Changing an antibody Fv against a Frankia cupin

The target is a Cupin type-2 domain-containing protein from Frankia.

Target sequence (residues cited without a chain label): MALRRVVTGAGPDGAGIFVQDGPAPHVITNDSRPGLEVSYLWSTEEPPSVPGSGAESTRLDQEPVPPAGGTRLISVTYPPGFGLREPAARPPADVDDAAAAPFDDSLLHTTETVDYGVVLRGEICIVLAGGAERALAAGDVLVHNGAAHGWRNRRDEPAVVLYVIVGGRAVGH

Starting Fv (VH and VL, each numbered sequentially): VH: QVQLQESGPGLVAPSQSLSITCTVSGFPLSKRSINWVRQPPGKGLEWLGMILFFGREDYNSALKSRLSISKDNSKSQVFLKMNSLHTDDTARYYCARNGTTTLLYWGQGTTLTVSS VL: DIVLTQSPASLSASVGETVTITCRASGNIFFVLAWYQQKQGKSPQLLVYYAKWLEDGVPSRFSGSGSGTQYSLKINSLQPDDFGSYYCQHMSSSSVTFGGGTKLEIK

The two are predicted to dock like this:
């Protein structure tokens, strides 16, 4: 389900205007995981200048994980059974899903980010490296501080999660 | 038509550095990720590293200190550099383009011999 | 990092026989496993991706199966052209791993 995105910006005289109102233009799919969708809603590579123009900030070819101090605002749709079952249909053989790979959390991953998540629809489980997990339902909030994790949709309905991903720095050891 | 072709020095002395070029055609490097794989004579395949289409590099952890992968999208070239060569680095070196969780298109490979 | 253990390391079989090659992963890889054939002097060629799906042009006598940590490649009714080496492979978001390989020799 496409989210409605409303973007504001500063017009020529400095007054606020609505720059865009509708679906976001860039959606990442993973064809080996039918039904997994990542919608790019906004992106920053560094602290933004404010007020901004509201010019489209997202690109399909951008780095999916933000640099330190950058952000990504995204929504992820996890299909029923995500992370539990093999694909029911033949995936296309010649797809480079590297843009979606950080969001295909069927395997445990780490990122140099802090993620704020809100479940918009359905239920999703977060799984940690030791096997501990928690189910999150619509309205629940996640704060994830960079440890290895994975996702499972144990329900027969899609789950939709809104994330704000904040680029961090790995603590040197 | 997708094609990959490796070119390298062929013979290199121990302790020197290797530089191999993968020249690609039939697709833009800004949209496809490239891997480097080697195969010593009579032995199996060993993944060396990759450069993803958006520029991130990932390496075989055992070799990371000696490897560097870079690319030039405008020239359709990917570069593998390896320092401090040993005779054990004698192998056929391939570049390969991703398919769906796979290495779908391979070059013919180029042989590197490390010998005094 | 996932480690793939492939067996047997070598195998001899006659034309017309059925053989099975196995690949065991050190952790759950959720069907993200490919099989390659490499003929002498040639580059590897993809046979199977995502555990069981045949690449275009691969004969139906090849089949992949498995789940979790255990995967197999089966070759029914071996043909002379099937001898060579076989490799399994897993890809994560940041790495690629190959099994040690299986040399298949036709008697």
């Amino acid at each position: 389900m496409a989210l409605r995105r409303v973007v504001t910006g500063a017009g020529p005289d400095g007054a606020g205007i609505f720059v865009q109102d509708g679906p976001a233009p860039h959606v990442i799919t993973n064809d080996s995981r039918p039904g997994l969708e990542v919608s790019y809603l906004w992106s920053t590579e560094e602290p933004p200048s404010v007020p901004g123009s509201g010019a489209e900030s997202t690109r399909l070819d951008q780095e999916p994980v933000p640099p330190a101090g950058g952000t990504r605002l995204i929504s992820v749709t996890y299909p029923p059974g995500f992370g539990l079952r093999e694909p029911a249909a033949r995936p296309p053989a010649d797809v480079d899903d590297a843009a979606a790979a950080p969001f295909d959390d069927s395997l445990l991953h780490t990122t140099e980010t802090v993620d704020y998540g809100v479940v918009l629809r359905g239920e999703i489980c977060i799984v940690l490296a030791g096997g501990a997990e928690r189910a999150l339902a619509a309205g629940d909030v996640l704060v994830h501080n960079g440890a290895a994790h994975g996702w499972r949709n144990r329900r027969d309905e899609p789950a939709v999660v809104l994330y704000v991903i904040v680029g961090g720095r790995a603590v040197g050891h | 038509q997708v094609q990959l072709q490796e070119s390298g020095p062929g013979l290199v002395a121990p302790s020197q550095s290797l530089s191999i070029t993968c020249t690609v055609s039939g697709f833009p490097l800004s949209k496809r990720s490239i891997n480097w794989v080697r195969q010593p004579p009579g032995k199996g395949l060993e993944w060396l590293g990759m450069i993803l289409f958006f520029g991130r590099e990932d390496y075989n952890s055992a070799l990371k200190s000696r490897l560097s992968i870079s690319k030039d999208n405008s020239k359709s070239q990917v570069f593998l550099k390896m320092n401090s060569l040993h005779t054990d680095d004698t192998a056929r070196y391939y570049c390969a383009r991703n398919g769906t969780t796979t290495l779908l298109y391979w070059g013919q490979g180029t042989t590197l011999t490390v010998s005094s | 990092d996932i480690v793939l253990t492939q067996s047997p390391a070598s195998l001899s079989a006659s034309v017309g026989e059925t053989v099975t090659i196995t690949c065991r992963a050190s952790g759950n890889i959720f069907f993200v496993l490919a099989w390659y054939q490499q003929k002498q002097g040639k580059s590897p060629q993809l046979l199977v991706y995502y555990a069981k799906w045949l690449e275009d042009g691969v004969p139906s006598r090849f089949s992949g199966s498995g789940s979790g940590t255990q995967y197999s490649l089966k070759i029914n009714s071996l043909q002379p052209d099937d001898f060579g080496s076989y490799y399994c492979q897993h890809m994560s978001s940041s790495s690629v791993t190959f099994g040690g390989g299986t040399k298949l020799e036709i008697k």

Every structure and binding outcome here is a computed prediction, not a measurement.

1. In the starting design, the first parent, VH Phe54 rests against Glu63, Pro64 and Ala98, and VH Gly99 grazes residues 93–95. VH Thr100 hydrogen-bonds to the backbone of Pro92, Ala93 and Val95, and VL Trp53 covers Ala89, Arg90 and Pro91. How does VH F54E/G99L/T100D with VL W53Y fare? Result: The mutant scores far below the parent, with no reliable placement. Two new acids near an acidic surface, or leucine crowding the target's loop, could be responsible.

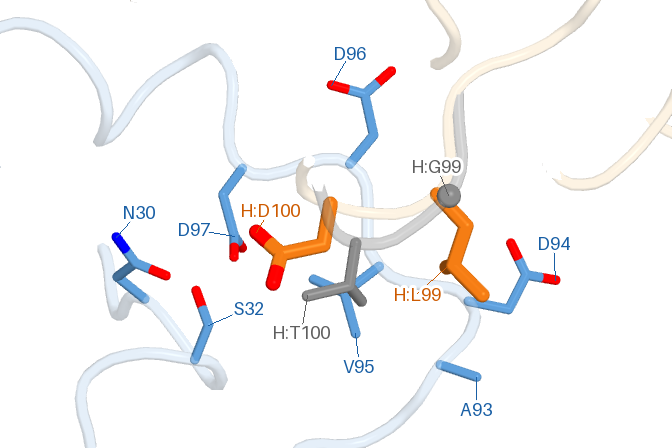
VH T100D/G99L overlaid on the parent's pose near Ala93–Asp97, with old side chains gray, new ones orange and target residues blue. Here and below, any dashes link polar atoms that lie close in one sampled model; a bond that most other predictions lack is treated as absent in the text.

2. VH Arg32 forms a salt bridge with Asp94, and VL Ser93 touches Ala101. What follows from VH R32S/F54Q/G99L with VL S93G, which again replaces VH Phe54 and Gly99? Result: It also scores far below the parent and cannot be placed with confidence. Both mutants lose the VH Phe54 ring and carry G99L, making these suspects, though neither is isolated here.

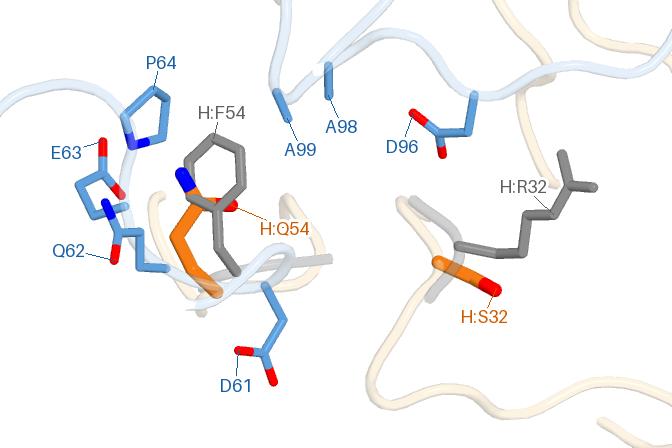
VH F54Q/R32S overlaid on the parent's pose near Glu63, Pro64 and Asp96.

3. VH Asn98, in CDR-H3, only brushes Asp94 and Asp96. What does VH N98R do? Result: This mutant scores far above the parent and replaces it. The arginine lies along Asp96, Asp97 and Ala98, forming salt bridges with both aspartates, and VH Arg32 gains one with Asp96. A long, positive side chain apparently suits this acidic loop.

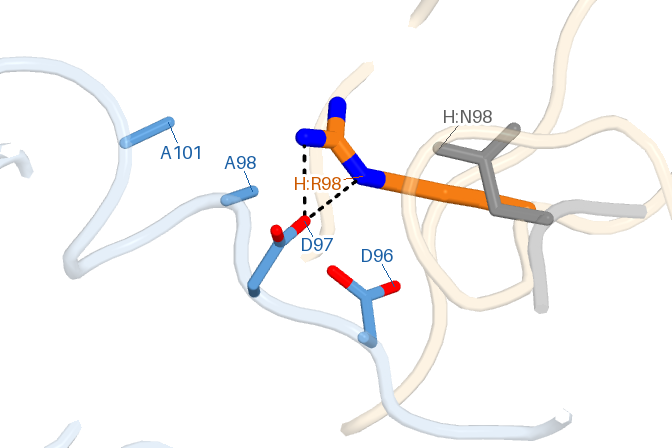
VH N98R with Asp96, Asp97 and Ala98.

4. VL Ser94, in CDR-L3, has no lasting contact with the target. Does VL S94V matter? Result: The mutant scores level with the parent, which stays. Valine makes no lasting contact either.

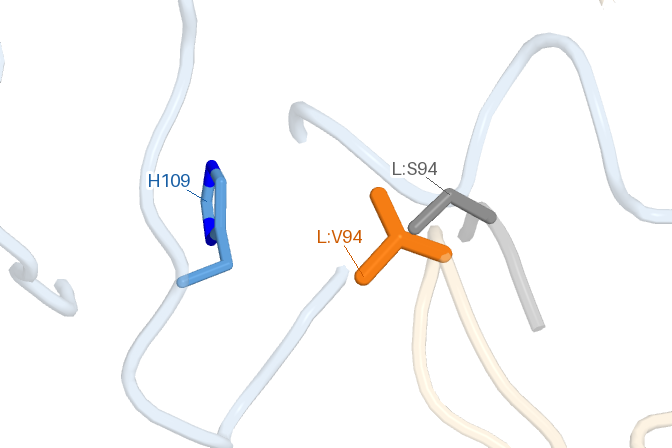
VL S94V near His109.

5. VH Arg32 and Arg98 together pair with Asp94, Asp96 and Asp97. VH Thr101 skims Asp97, and VL Glu55 skims Arg90 and Ala93. What about VH R32N/R98N/T101N with VL E55L? Result: The score falls far below the parent's. VH Asn98 hydrogen-bonds to Asp96 and VH Asn101 meets Ala99, but both arginines' salt bridges vanish, the binder shifts, and VH Phe53 leaves Asp96, Ala98 and Ala99. Lost positive charge is the likeliest cause.

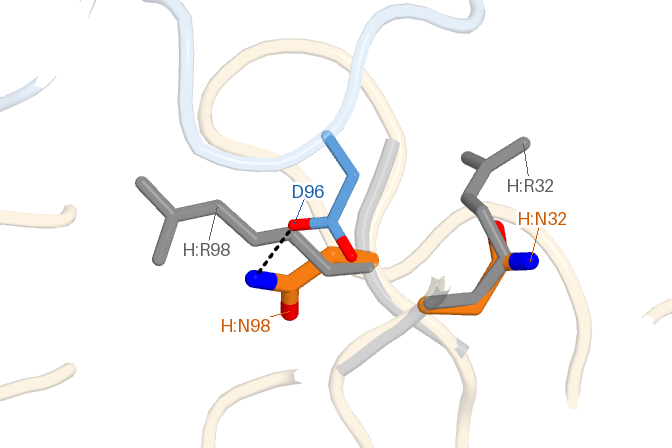
VH R98N/R32N near Asp96, with the parent overlaid on the mutant's pose.

6. Does VL S94T, keeping the hydroxyl of the unengaged VL Ser94, make a difference? Result: It scores about even with the parent and is not kept. Like valine, threonine finds no steady partner, suggesting that this position contributes little.

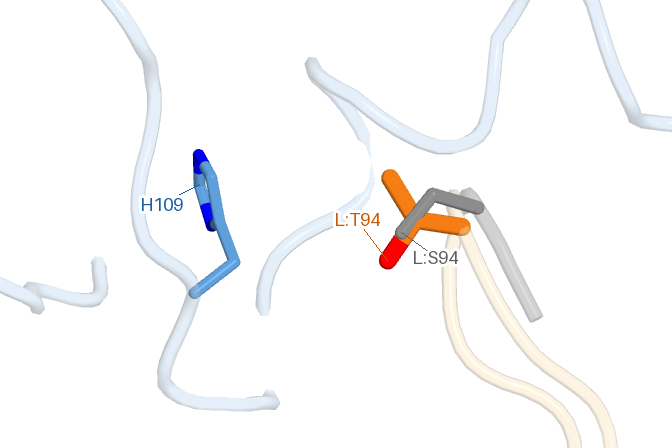
VL S94T near His109.

7. VL Leu54 hydrogen-bonds to Arg90 through its backbone, while VL Ser93 sits against Ala101 and Pro102. How does VL L54N/S93G compare? Result: This pair scores below the parent. The backbone bond survives, but glycine only grazes Ala101, and VH Leu52 and Phe54 lose Ala98 and Ala99, respectively. Thinner packing may explain the drop, though either change could contribute.

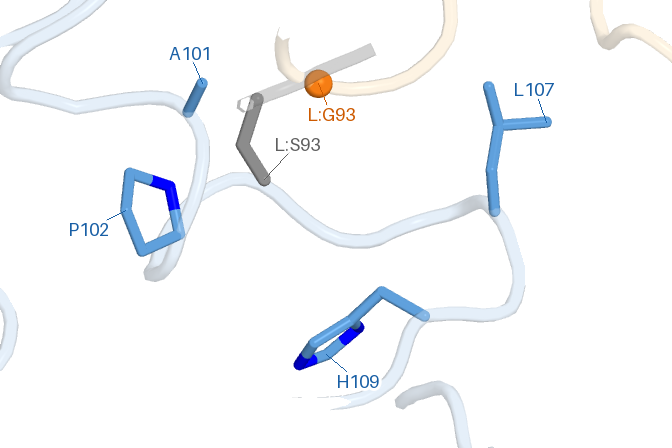
VL S93G with Ala101, Pro102, Leu107 and His109.

8. VH Phe54, in CDR-H2, now spans Gln62, Glu63, Pro64, Ala98 and Ala99. What happens with VH F54D alone? Result: The mutant scores below the parent. Aspartate holds no steady contact, the binder moves, and VH Leu52 and Phe53 lose Ala98. A short acid probably cannot replace the ring's broad surface, and Glu63 may repel it.

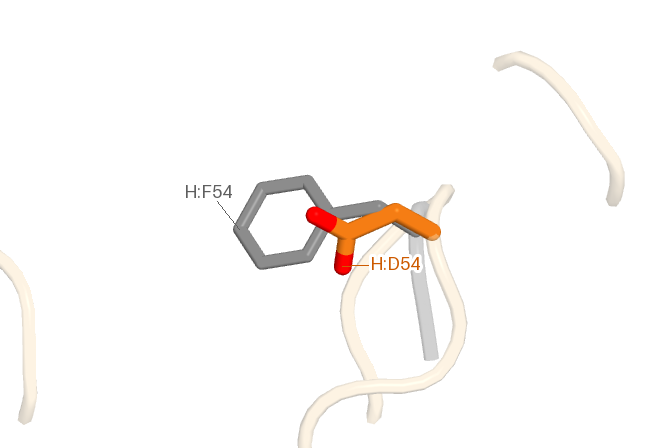
VH F54D, with the parent overlaid on the mutant's pose and no target residue near enough to draw.

9. VH Thr100 hydrogen-bonds to the backbone of Pro92, Ala93 and Val95. VL Tyr50 lies against Ser32, Arg33 and Pro91, hydrogen-bonding to Arg33. What comes of VH T100Q with VL Y50F? Result: It scores above the parent and takes its place. Glutamine keeps the backbone pairing with Ala93 and Val95 and reaches Asn30 and Ser32 with new hydrogen bonds. Phenylalanine gives up the Arg33 bond but adds Pro87, while the VL Phe30 backbone now bonds to Arg33. Linking two target loops may help, but the changes cannot be credited separately.

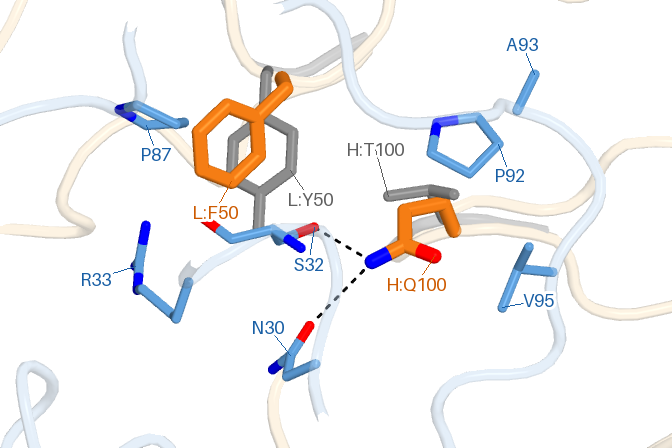
VH T100Q and VL Y50F with Asn30, Ser32, Arg33, Pro87 and Ala93.

10. VH Arg56 leans on Glu63, without a salt bridge in this parent. What is the effect of VH R56Y? Result: The mutant lands far below the parent in score. Tyrosine has no steady contact, VH Phe53 loses Asp61 and Asp96, and VH Phe54 loses Gln62. Positive charge may help hold CDR-H2 by this acidic patch, though one light contact hardly explains so large a drop.

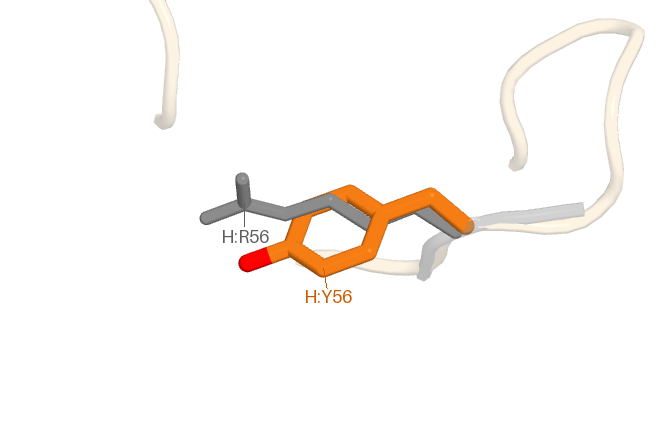
VH R56Y, with the parent overlaid on the mutant's pose and no target residue near enough to draw.

11. VH Gln100 bonds to Asn30 and Ser32, and the VH Thr101 backbone to Asp97. VL Phe50 touches Ser32, Arg33, Pro87 and Pro91, while VL Glu55 brushes Arg90 and Ala93. How does VH Q100T/T101N with VL F50Y/E55L do? Result: It scores below the parent. VH Asn101 bonds to Asp97, but VH Thr100 misses Asn30 and Ser32, VL Tyr50 retains only Pro91, and VL Phe30 loses its Arg33 bond. Undoing mutant 9 plausibly accounts for this, although two other changes come along.

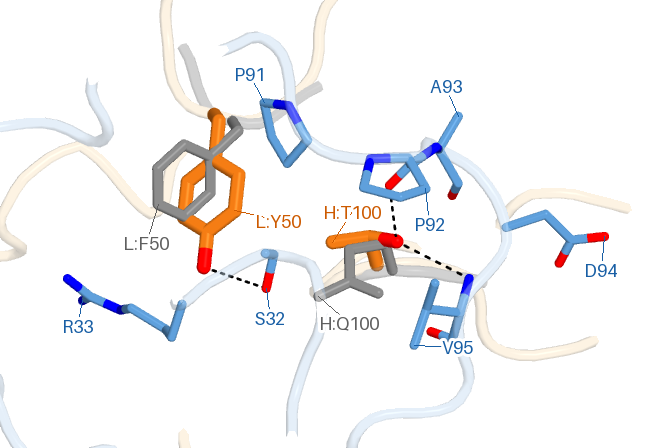
VH Q100T and VL F50Y with Ser32, Arg33 and Pro91–Val95.

12. VH Ser33, in CDR-H1, hydrogen-bonds to Asp96 through both backbone and side chain. What does VH S33Y bring? Result: The mutant scores far below the parent. Tyrosine engages Asp97 instead, the binder shifts, and VH Leu52 and Phe53 lose contacts. The ring is probably too large for a spot where a small hydroxyl holds Asp96.

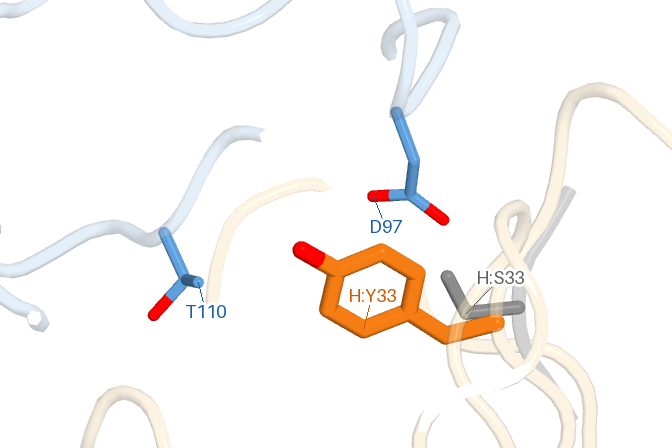
VH S33Y near Asp97 and Thr110, with the parent overlaid on the mutant's pose.

13. VH Arg98 pairs with Asp96 and Asp97, and VH Gln100 bonds to Asn30 and Ser32. Where does restoring the starting residues, VH R98N/Q100T, leave the design? Result: It scores far below the parent, in a shifted pose. Asparagine merely touches Asp96, and threonine bonds only to the backbone of residues 92–95. Given mutant 3, the missing arginine likely accounts for much of the loss.

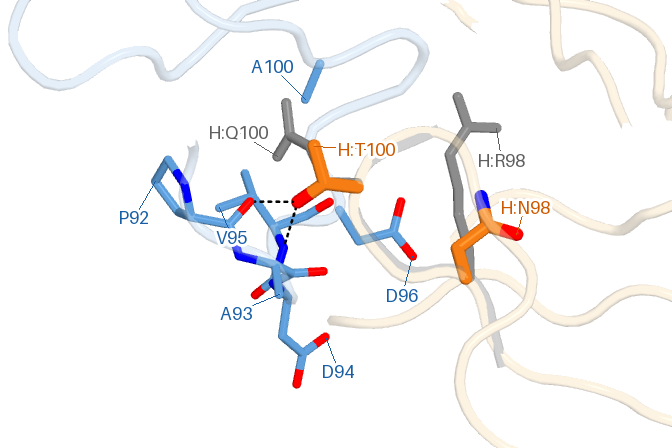
VH Q100T/R98N near Pro92–Asp96, with the parent overlaid on the mutant's pose.

14. VH Ser33 bonds to Asp96, and VL Trp53 covers Ala89, Arg90 and Pro91. What about VH S33A with VL W53R? Result: The score is far below the parent's, and no dependable pose emerges. Alanine lacks the hydroxyl, while arginine puts positive charge near Arg90; either or both could be responsible.

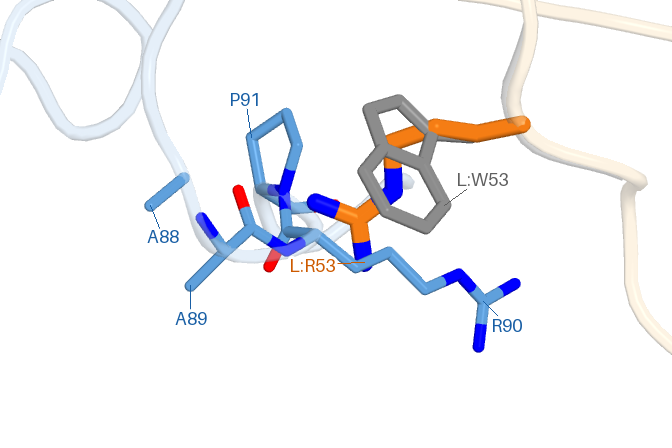
VL W53R overlaid on the parent's pose near Ala88–Pro91.

15. The VH Thr101 backbone bonds to Asp97. VH Leu104 rests on Asp94, which VH Tyr105 only grazes, and VL Ser93 meets Ala101 and Pro102. How does VH T101Y/L104V/Y105N with VL S93H compare? Result: This mutant scores above the parent and is kept. VH Tyr101 retains the backbone bond, hydrogen-bonds to Asn30 and Asp104, and lies against Ser32 and Asp97. VL His93 adds His109 and a bond to the Thr110 backbone. Contacts at VH 104 and 105 are unchanged, so the two polar rings are the likelier contributors, though neither is tested alone.

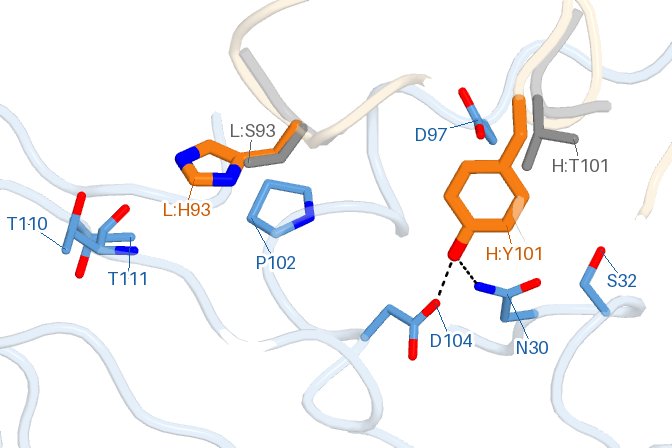
VH T101Y and VL S93H with Asn30, Ser32, Asp97, Asp104 and Thr110.

Mutant 15 is the best design overall and scores far above the start, carrying VH N98R/T100Q/T101Y/L104V/Y105N and VL Y50F/S93H.

Final sequence: VH: QVQLQESGPGLVAPSQSLSITCTVSGFPLSKRSINWVRQPPGKGLEWLGMILFFGREDYNSALKSRLSISKDNSKSQVFLKMNSLHTDDTARYYCARRGQYTLVNWGQGTTLTVSS VL: DIVLTQSPASLSASVGETVTITCRASGNIFFVLAWYQQKQGKSPQLLVYFAKWLEDGVPSRFSGSGSGTQYSLKINSLQPDDFGSYYCQHMSHSSVTFGGGTKLEIK

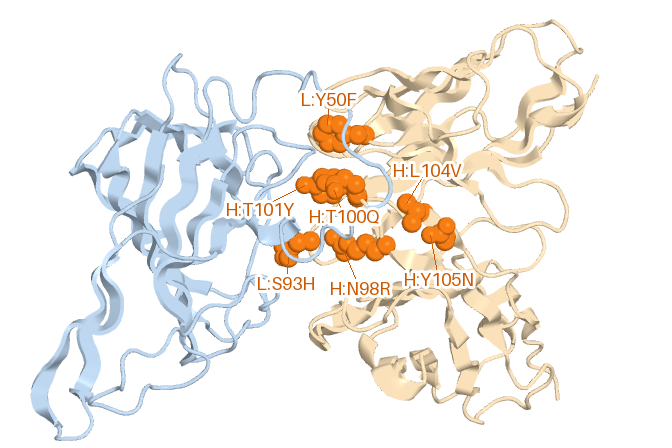
The final complex, with the target pale blue, the binder pale orange and side chains that differ from the start as orange spheres.

The predictions favor positive charge facing Asp94, Asp96 and Asp97, supplied by arginines at VH 32, 97 and, most clearly, 98. They also favor a small hydroxyl at VH 33 for Asp96, with phenylalanine at VH 54 and arginine at VH 56 beside Glu63. On evidence from combined changes, they prefer long polar side chains at VH 100 and 101 that reach Asn30 and Ser32, phenylalanine at VL 50, and histidine at VL 93. In the model, VL Tyr49, Trp53 and Asp56 hold Arg90, while VL 94 is indifferent to the small residues tried.

The predictions argue against an acid at VH 54, tyrosine at VH 33 or 56, and losing VH Arg98. Leucine at VH 99 and arginine at VL 53 are suspect, but appear only alongside other changes.